# Side-chain swaps in a minibinder for an ACT domain-containing protein

The target was an ACT domain-containing protein from Methanobacteriales, and the sequence used may be just one domain of it. The binding site lay mainly on its strands, which offered hydrophobic side chains bordered by polar and charged residues. All structures and binding changes here came from a computational model that rated predicted interfaces, and none was measured.

Target sequence: MRLNLVLELLDVPGQLLDALEPIGKLGANIVAVIHQRDVKTERGTVPVHITIEGDKETLKMVIRTLESQDIQIIEVDGVVRKEKITTVIIGNLVEQDLNETVALLNREEGVRVADLDLKMSDHPEESASKIIVEADYGKKRDVMKLIKDIGSSKGFLVINEV

Starting binder sequence: MSEEFKKLKKEAIEEVEKYIQLAMRFSDDDEILDEFVYLIISILKSETIEEIEQLMKVANKLAKMLEAKEEYERRRREAEKKLN

Computed backbone of the complex, before any changes:
Amino acid sequence: MRLNLVLELLDVPGQLLDALEPIGKLGANIVAVIHQRDVKTERGTVPVHITIEGDKETLKMVIRTLESQDIQIIEVDGVVRKEKITTVIIGNLVEQDLNETVALLNREEGVRVADLDLKMSDHPEESASKIIVEADYGKKRDVMKLIKDIGSSKGFLVINEV
Amino acid sequence: MSEEFKKLKKEAIEEVEKYIQLAMRFSDDDEILDEFVYLIISILKSETIEEIEQLMKVANKLAKMLEAKEEYERRRREAEKKLN
Repeated sequence: MRLNLVLELLDVPGQLLDALEPIGKLGANIVAVIHQRDVKTERGTVPVHITIEGDKETLKMVIRTLESQDIQIIEVDGVVRKEKITTVIIGNLVEQDLNETVALLNREEGVRVADLDLKMSDHPEESASKIIVEADYGKKRDVMKLIKDIGSSKGFLVINEV
Repeated sequence: MSEEFKKLKKEAIEEVEKYIQLAMRFSDDDEILDEFVYLIISILKSETIEEIEQLMKVANKLAKMLEAKEEYERRRREAEKKLN
């Protein structure tokens, strides 16, 4: 069974070997590696295309191991991975209908509100919500800007992750 | 409300916002995040310099716990890399 992975790596010596080591250690066969140093992401990292081969359980373990080592997997077999964005908003979440904020986020292509945790205070104008947004890889900055813009229009204090 | 109070309140909110941003890194444990969220709400309600000063003493103590938690999680993640 084969998987085609796209990894995001730092453009520093030894990073490719560090990413490949767990693949071989777990018993997966590395079929092909394409390291495109002349193609950089917005973060200044380098995408690496890797084809690996093994049984289904071995390949699942490879993915989990890479993720546990903070190696970003951008794509698996052409499917773009999701990024999680955590934001805290503070304000009058009762009067400003939090469902409208969720709807605005869900309208964006490749963006979905995955979780919402409302923390009420004694004064409803100072309530808080933790919002977790899942977005296609590469959309994180645009989503954080959208949340800031929504907060500005509704009078929320918006605290995006950094 | 005095200009000194408004400035102190703004600075306190900005400092706790930074702590909230750091706490967001711990997606599997919201306890520290929740404490800072309650603190920033309490700062927003504050009407005196003394109230803000007391809340910031609590915030500074929680910041030390946040630093310890961040270091623990960093060591655990590094250990997982070496085992794999």

The binder had 84 residues in three helices and met the target mainly through the first two. Each design added one or two swaps to the best binder so far, called the reference, and was compared with it. The starting binder was the first reference.

## Gln21 to Glu and Glu80 to Pro

Gln21, in the binder's helix 1, lay against the target's Ile159 and Val162 and hydrogen-bonded to the backbone of Asn160. Glu80, in helix 3, had no lasting target contact. Seemingly, the Glu21/Pro80 variant's predicted affinity was far lower than the reference's, and both swaps were dropped.

The model could not place this binder reliably. Glutamate lacks glutamine's hydrogen-bond donor and proline disrupts helices, so either could have been responsible.

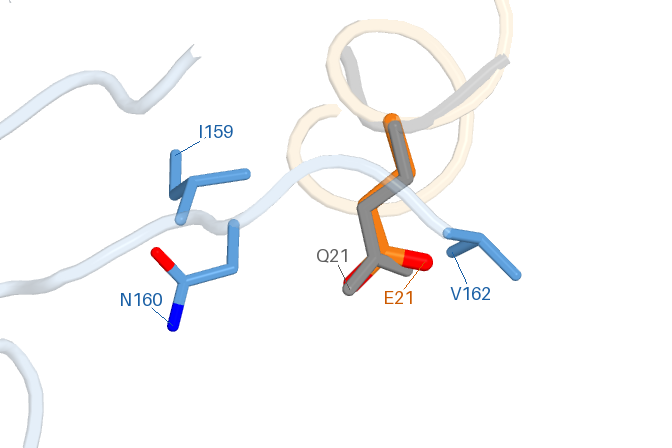
Gln21 to Glu near the target's Ile159, Asn160 and Val162, with the old side chain gray, the new one orange and target residues blue. In every panel, a dashed line is a polar contact in that particular model; the discussion ignores those that don't recur across predictions.

## Lys81 to Leu

Lys81, in helix 3, made no consistent contact with the target. Predicted binding after the swap to leucine was about the same, and the reference stayed unchanged. Leu81 found no steady partner either, which probably explains why its hydrophobicity added nothing.

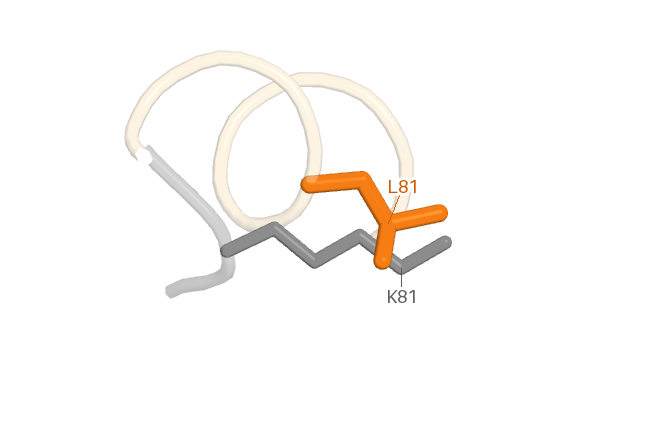
Lys81 to Leu, with the old binder laid onto the new pose and no target residue close enough to draw.

## Ile13 to Trp

Ile13, in helix 1, only grazed the target's Leu157. With tryptophan there, the binder showed a loss in computed affinity relative to the reference, and the swap was discarded.

Trp13 made fuller contact with Leu157, and the binder's Val37 reached the target's Val88. These added contacts did not explain the loss, though the bulky ring may have been hard to accommodate.

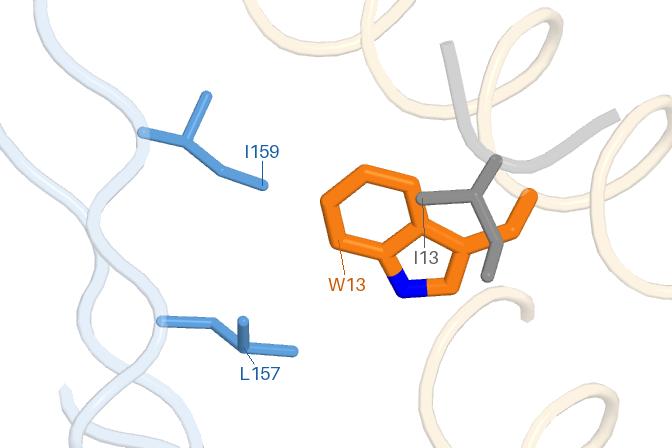
Ile13 to Trp beside the target's Leu157 and Ile159.

## Glu17 to Arg and Ser27 to Thr

Glu17, in helix 1, rested on the target's Ile159, while Ser27 sat in a loop without a regular partner. Changing them to arginine and threonine hurt predicted binding, so neither swap was kept.

Arg17 still touched Ile159, and Thr27 stayed free of the target. The binder's Val37 and Leu44 gained contacts with the target's Val88 and Glu126, respectively. Nothing in these contacts accounted for the decline or singled out one swap.

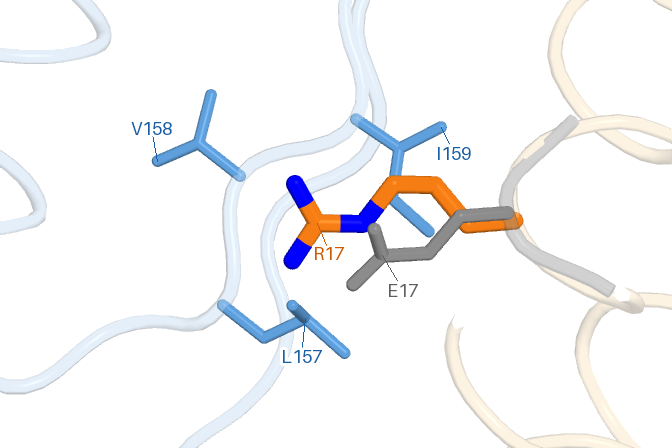
Glu17 to Arg near the target's Leu157, Val158 and Ile159.

## Lys45 to Val

Lys45, in helix 2, leaned on the target's His123 and Glu126. The computed effect of valine on binding was positive, and this design became the reference.

Val45 kept both contacts, and the binder's Val37 gained the target's Val88 and Lys119. The target's Asp117 now lay near the binder's Asp34 instead of Asp30, trading one like-charge pairing for another. Lysine had formed no salt bridge with Glu126, so a compact nonpolar side chain may have done the same job while letting the helix settle better.

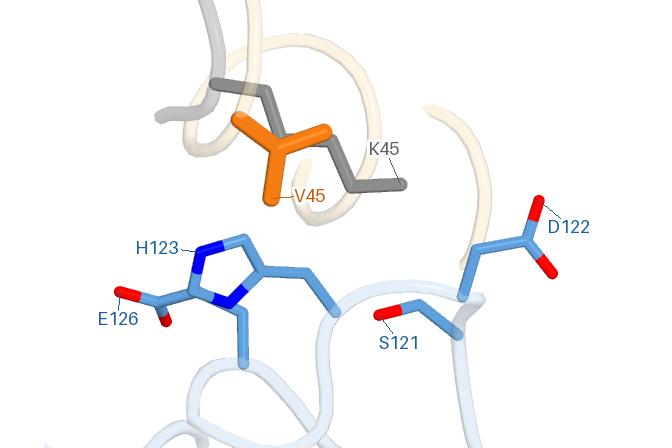
Lys45 to Val beside the target's Ser121, Asp122, His123 and Glu126.

## Ile40 to Val

Ile40, in helix 2, sat against the target's Ile90. The valine variant was predicted to bind more avidly than the reference and replaced it, carrying Val45 along.

Val40, one carbon smaller, still met Ile90. The binder's Ile41 gained the target's Ser121 and lost Ala128, while Val37 lost Lys119. The trimming plausibly let helix 2 shift into a more comfortable fit.

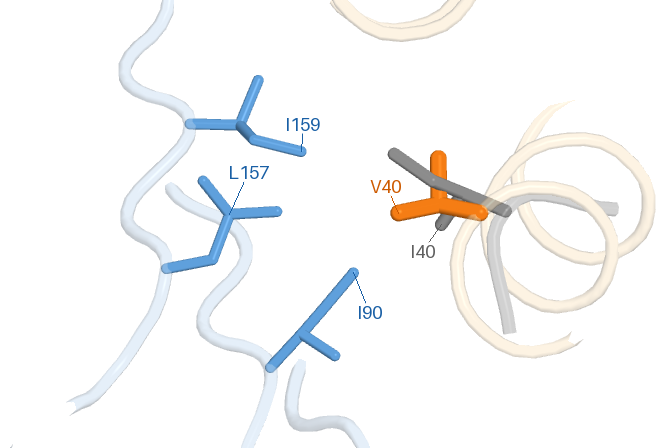
Ile40 to Val near the target's Ile90, Leu157 and Ile159.

## Leu44 to Tyr

Leu44, in helix 2, lightly brushed the target's Ile90 and Glu126. With tyrosine in its place, modelled affinity appeared far lower than the reference's, and leucine was retained.

Tyr44 lay against Glu126 but not Ile90. The binder's Asp34 gained a salt bridge to the target's Lys130, Val37 regained Lys119, and Ile41 exchanged Ser127 for Ala128. Changes this far along the helix suggested that the rigid ring had nudged it out of its preferred position.

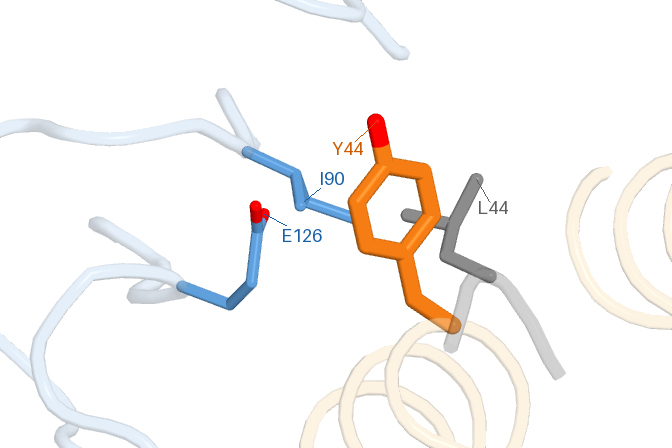
Leu44 to Tyr beside the target's Ile90 and Glu126.

## Tyr38 to Arg and Leu44 to Trp

Tyr38, in helix 2, hydrogen-bonded to the backbone of the target's Met120, and Leu44 had its faint contacts with Ile90 and Glu126. Predicted binding with Arg38 and Trp44 was much weaker, and the pair was set aside.

Arg38 held no stable contact. Trp44 reached the target's Ile90 and Leu157, but the binder's Val37 came away from Val88. A second aromatic at position 44 may again have displaced the helix, although its effect could not be separated from the loss of Tyr38.

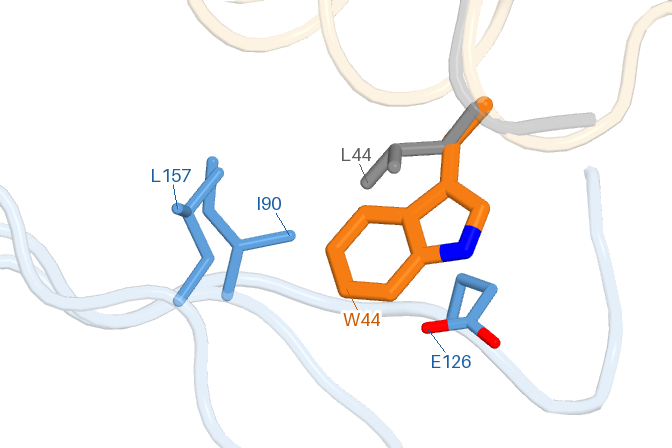
Leu44 to Trp near the target's Ile90, Glu126 and Leu157.

## Gln21 to Arg

This design changed only Gln21, which touched the target's Ile159 and Val162 and bonded to the Asn160 backbone. After the swap to arginine, the binder showed a large loss in predicted affinity, so glutamine stayed.

Arg21 preserved the hydrogen bond and the Ile159 contact but moved from Val162 to Glu161, without forming a salt bridge. The bond alone was evidently not enough. Together with the glutamate design, this suggested that the spot suited a neutral side chain of glutamine's length.

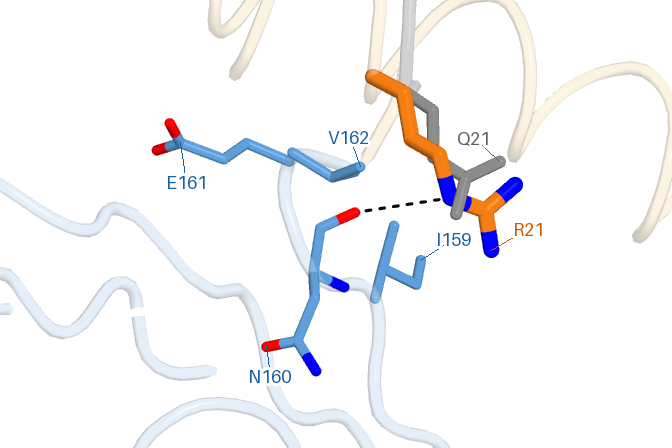
Gln21 to Arg among the target's Ile159, Asn160, Glu161 and Val162.

## Val37 to Ile and Tyr38 to Met

In helix 2, Val37 touched the target's Val88, and Tyr38 bonded to the Met120 backbone. The change to Ile37 and Met38 was roughly neutral for predicted binding and was not carried forward.

Ile37 kept Val88 and added the target's Lys119, while Met38 gave up the hydrogen bond and rested on Ser121. The new contacts may have offset the lost bond, or neither may have mattered much.

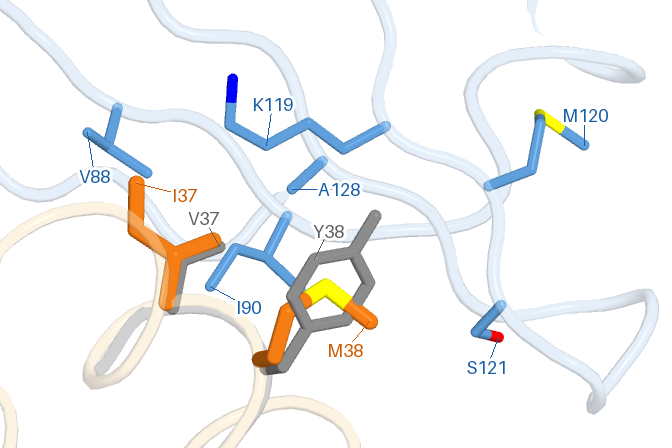
Val37 to Ile and Tyr38 to Met near the target's Val88, Ile90, Lys119, Met120, Ser121 and Ala128.

## Ile20 to Tyr and Arg25 to Phe

In helix 1, Ile20 contacted the target's Ile159, and Arg25 just skimmed Val162. The computed effect of Tyr20 and Phe25 on binding was strongly negative, and both were discarded.

No trustworthy bound arrangement emerged. Tyrosine may have been too large for the space against Ile159, but the paired swaps left the cause open.

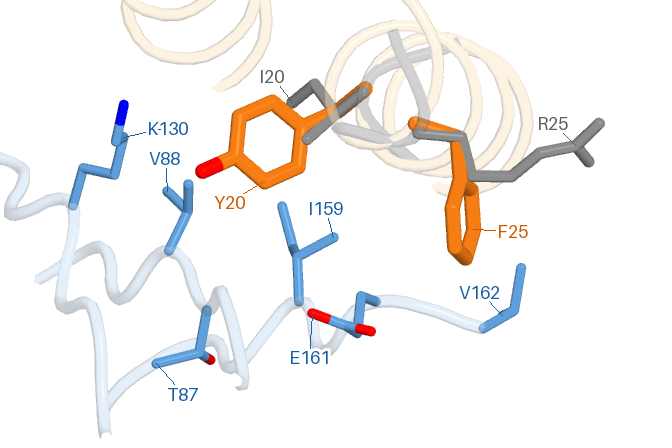
Ile20 to Tyr and Arg25 to Phe, laid onto the earlier design's pose, with the target's Thr87, Val88, Lys130, Ile159, Glu161 and Val162.

## Arg25 to Phe and Asp30 to Leu

Arg25 had its marginal contact with the target's Val162, and Asp30, in helix 2, formed a salt bridge with Lys130. The Phe25/Leu30 variant was expected to bind less avidly than the reference and was dropped.

Phe25 had no persistent contact, and Leu30 hardly reached Lys130. Losing the charge pair was a plausible cause, though Phe25 may have contributed. The milder result here hinted that Tyr20 had played a part in the previous design's larger drop.

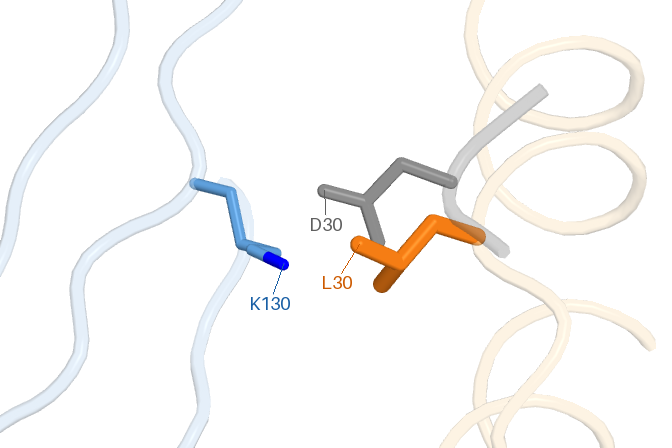
Asp30 to Leu beside the target's Lys130.

## Glu17 to Ala and Leu44 to Arg

Glu17 lay on the target's Ile159, and Leu44 was only loosely in touch with Ile90 and Glu126. Seemingly, the Ala17/Arg44 variant's predicted affinity was higher than the reference's. It became the new reference, with Val40 and Val45 retained.

Ala17 kept the Ile159 contact. Arg44 rested on Ile90 and formed a salt bridge with Glu126, and the binder's Tyr38 gained the target's Ser121. Unlike a ring, arginine's flexible stem could probably follow the hydrophobic surface while delivering a charge to the glutamate. Alanine, which favors helices and removed a charge beside Ile159, may also have helped, and neither swap was tested alone.

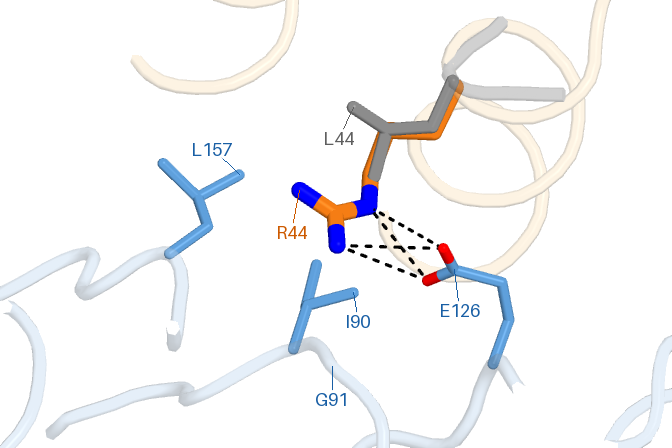
Leu44 to Arg near the target's Ile90, Gly91, Glu126 and Leu157.

## Leu33 to His

Leu33, in helix 2, lay alongside the target's Lys130. Modelled binding after the swap to histidine was weaker, so leucine remained. His33 touched the same residue, leaving no lost contact to explain the result. A polar ring may simply have matched lysine's hydrocarbon stem less well.

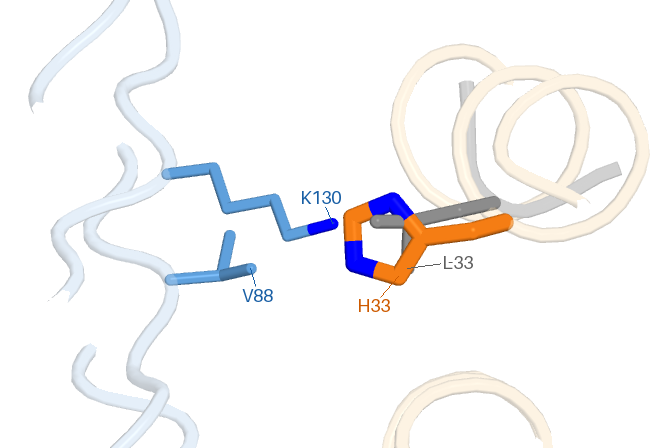
Leu33 to His beside the target's Val88 and Lys130.

## Asp30 to Ile

This design altered only Asp30, the salt-bridge partner of the target's Lys130. With isoleucine, the binder showed a loss in predicted affinity, and the reference stood.

Ile30 had no steady hold on the target, and the binder's Tyr38 lost both its Met120 hydrogen bond and its Ser121 contact. As the leucine design had hinted, the charge pair probably helped anchor helix 2.

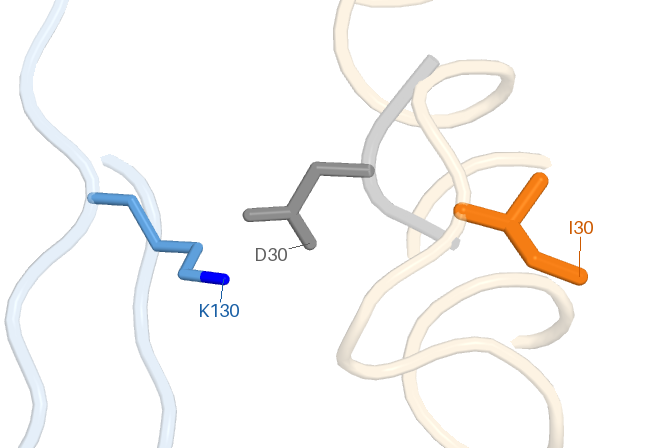
Asp30 to Ile near the target's Lys130.

## The resulting binder

The best design overall carried Glu17 to Ala, Ile40 to Val, Leu44 to Arg and Lys45 to Val. It was predicted to bind far better than the starting binder, with a confidently modelled interface. That model also showed Lys81 in a salt bridge with the target's Asp70, a contact absent when position 81 was tested.

Final binder sequence: MSEEFKKLKKEAIEEVAKYIQLAMRFSDDDEILDEFVYLVISIRVSETIEEIEQLMKVANKLAKMLEAKEEYERRRREAEKKLN

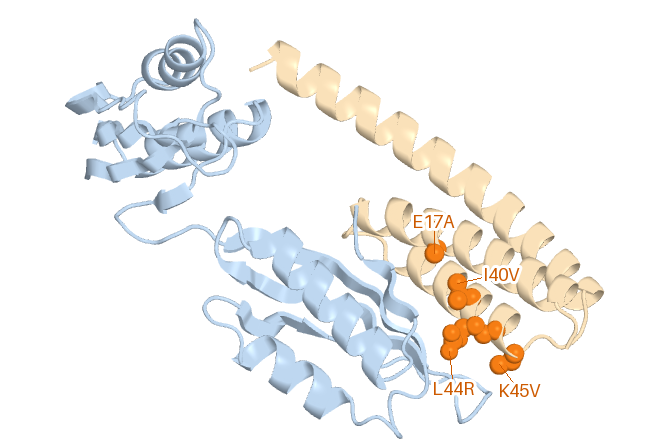
The whole final complex, with the target pale blue, the binder pale orange and the side chains that differ from the start as orange spheres.

## What the predictions favored

On helix 1, the predictions favored a neutral Gln21 at the target's Asn160 backbone, with Ala17 and Ile20 against Ile159. Met24, never swapped, spanned the target's Thr86 to Val88, Ile159 and Glu161.

On helix 2, they favored compact nonpolar side chains: Leu33 by the target's Lys130, Val37 on Val88, Val40 on Ile90 and Val45 by His123. The untested Ile41 covered the target's Ser121, Glu126 and Ser127. Complementary charges flanked these contacts, with the binder's Asp30, Asp34 and Arg44 paired to the target's Lys130, Lys119 and Glu126, respectively. Tyr38 bonded to the target's Met120 backbone, although Met38 was tolerated alongside Ile37.

The predictions disfavored aromatic rings at binder positions 13, 33 and 44, arginine at 21 and a hydrophobic residue at 30. Evidence against aromatics at 20 and 25, glutamate at 21 and arginine at 17 or 38 came only from paired swaps. Overall, a close fit with matched charges fared better in the model than added bulk.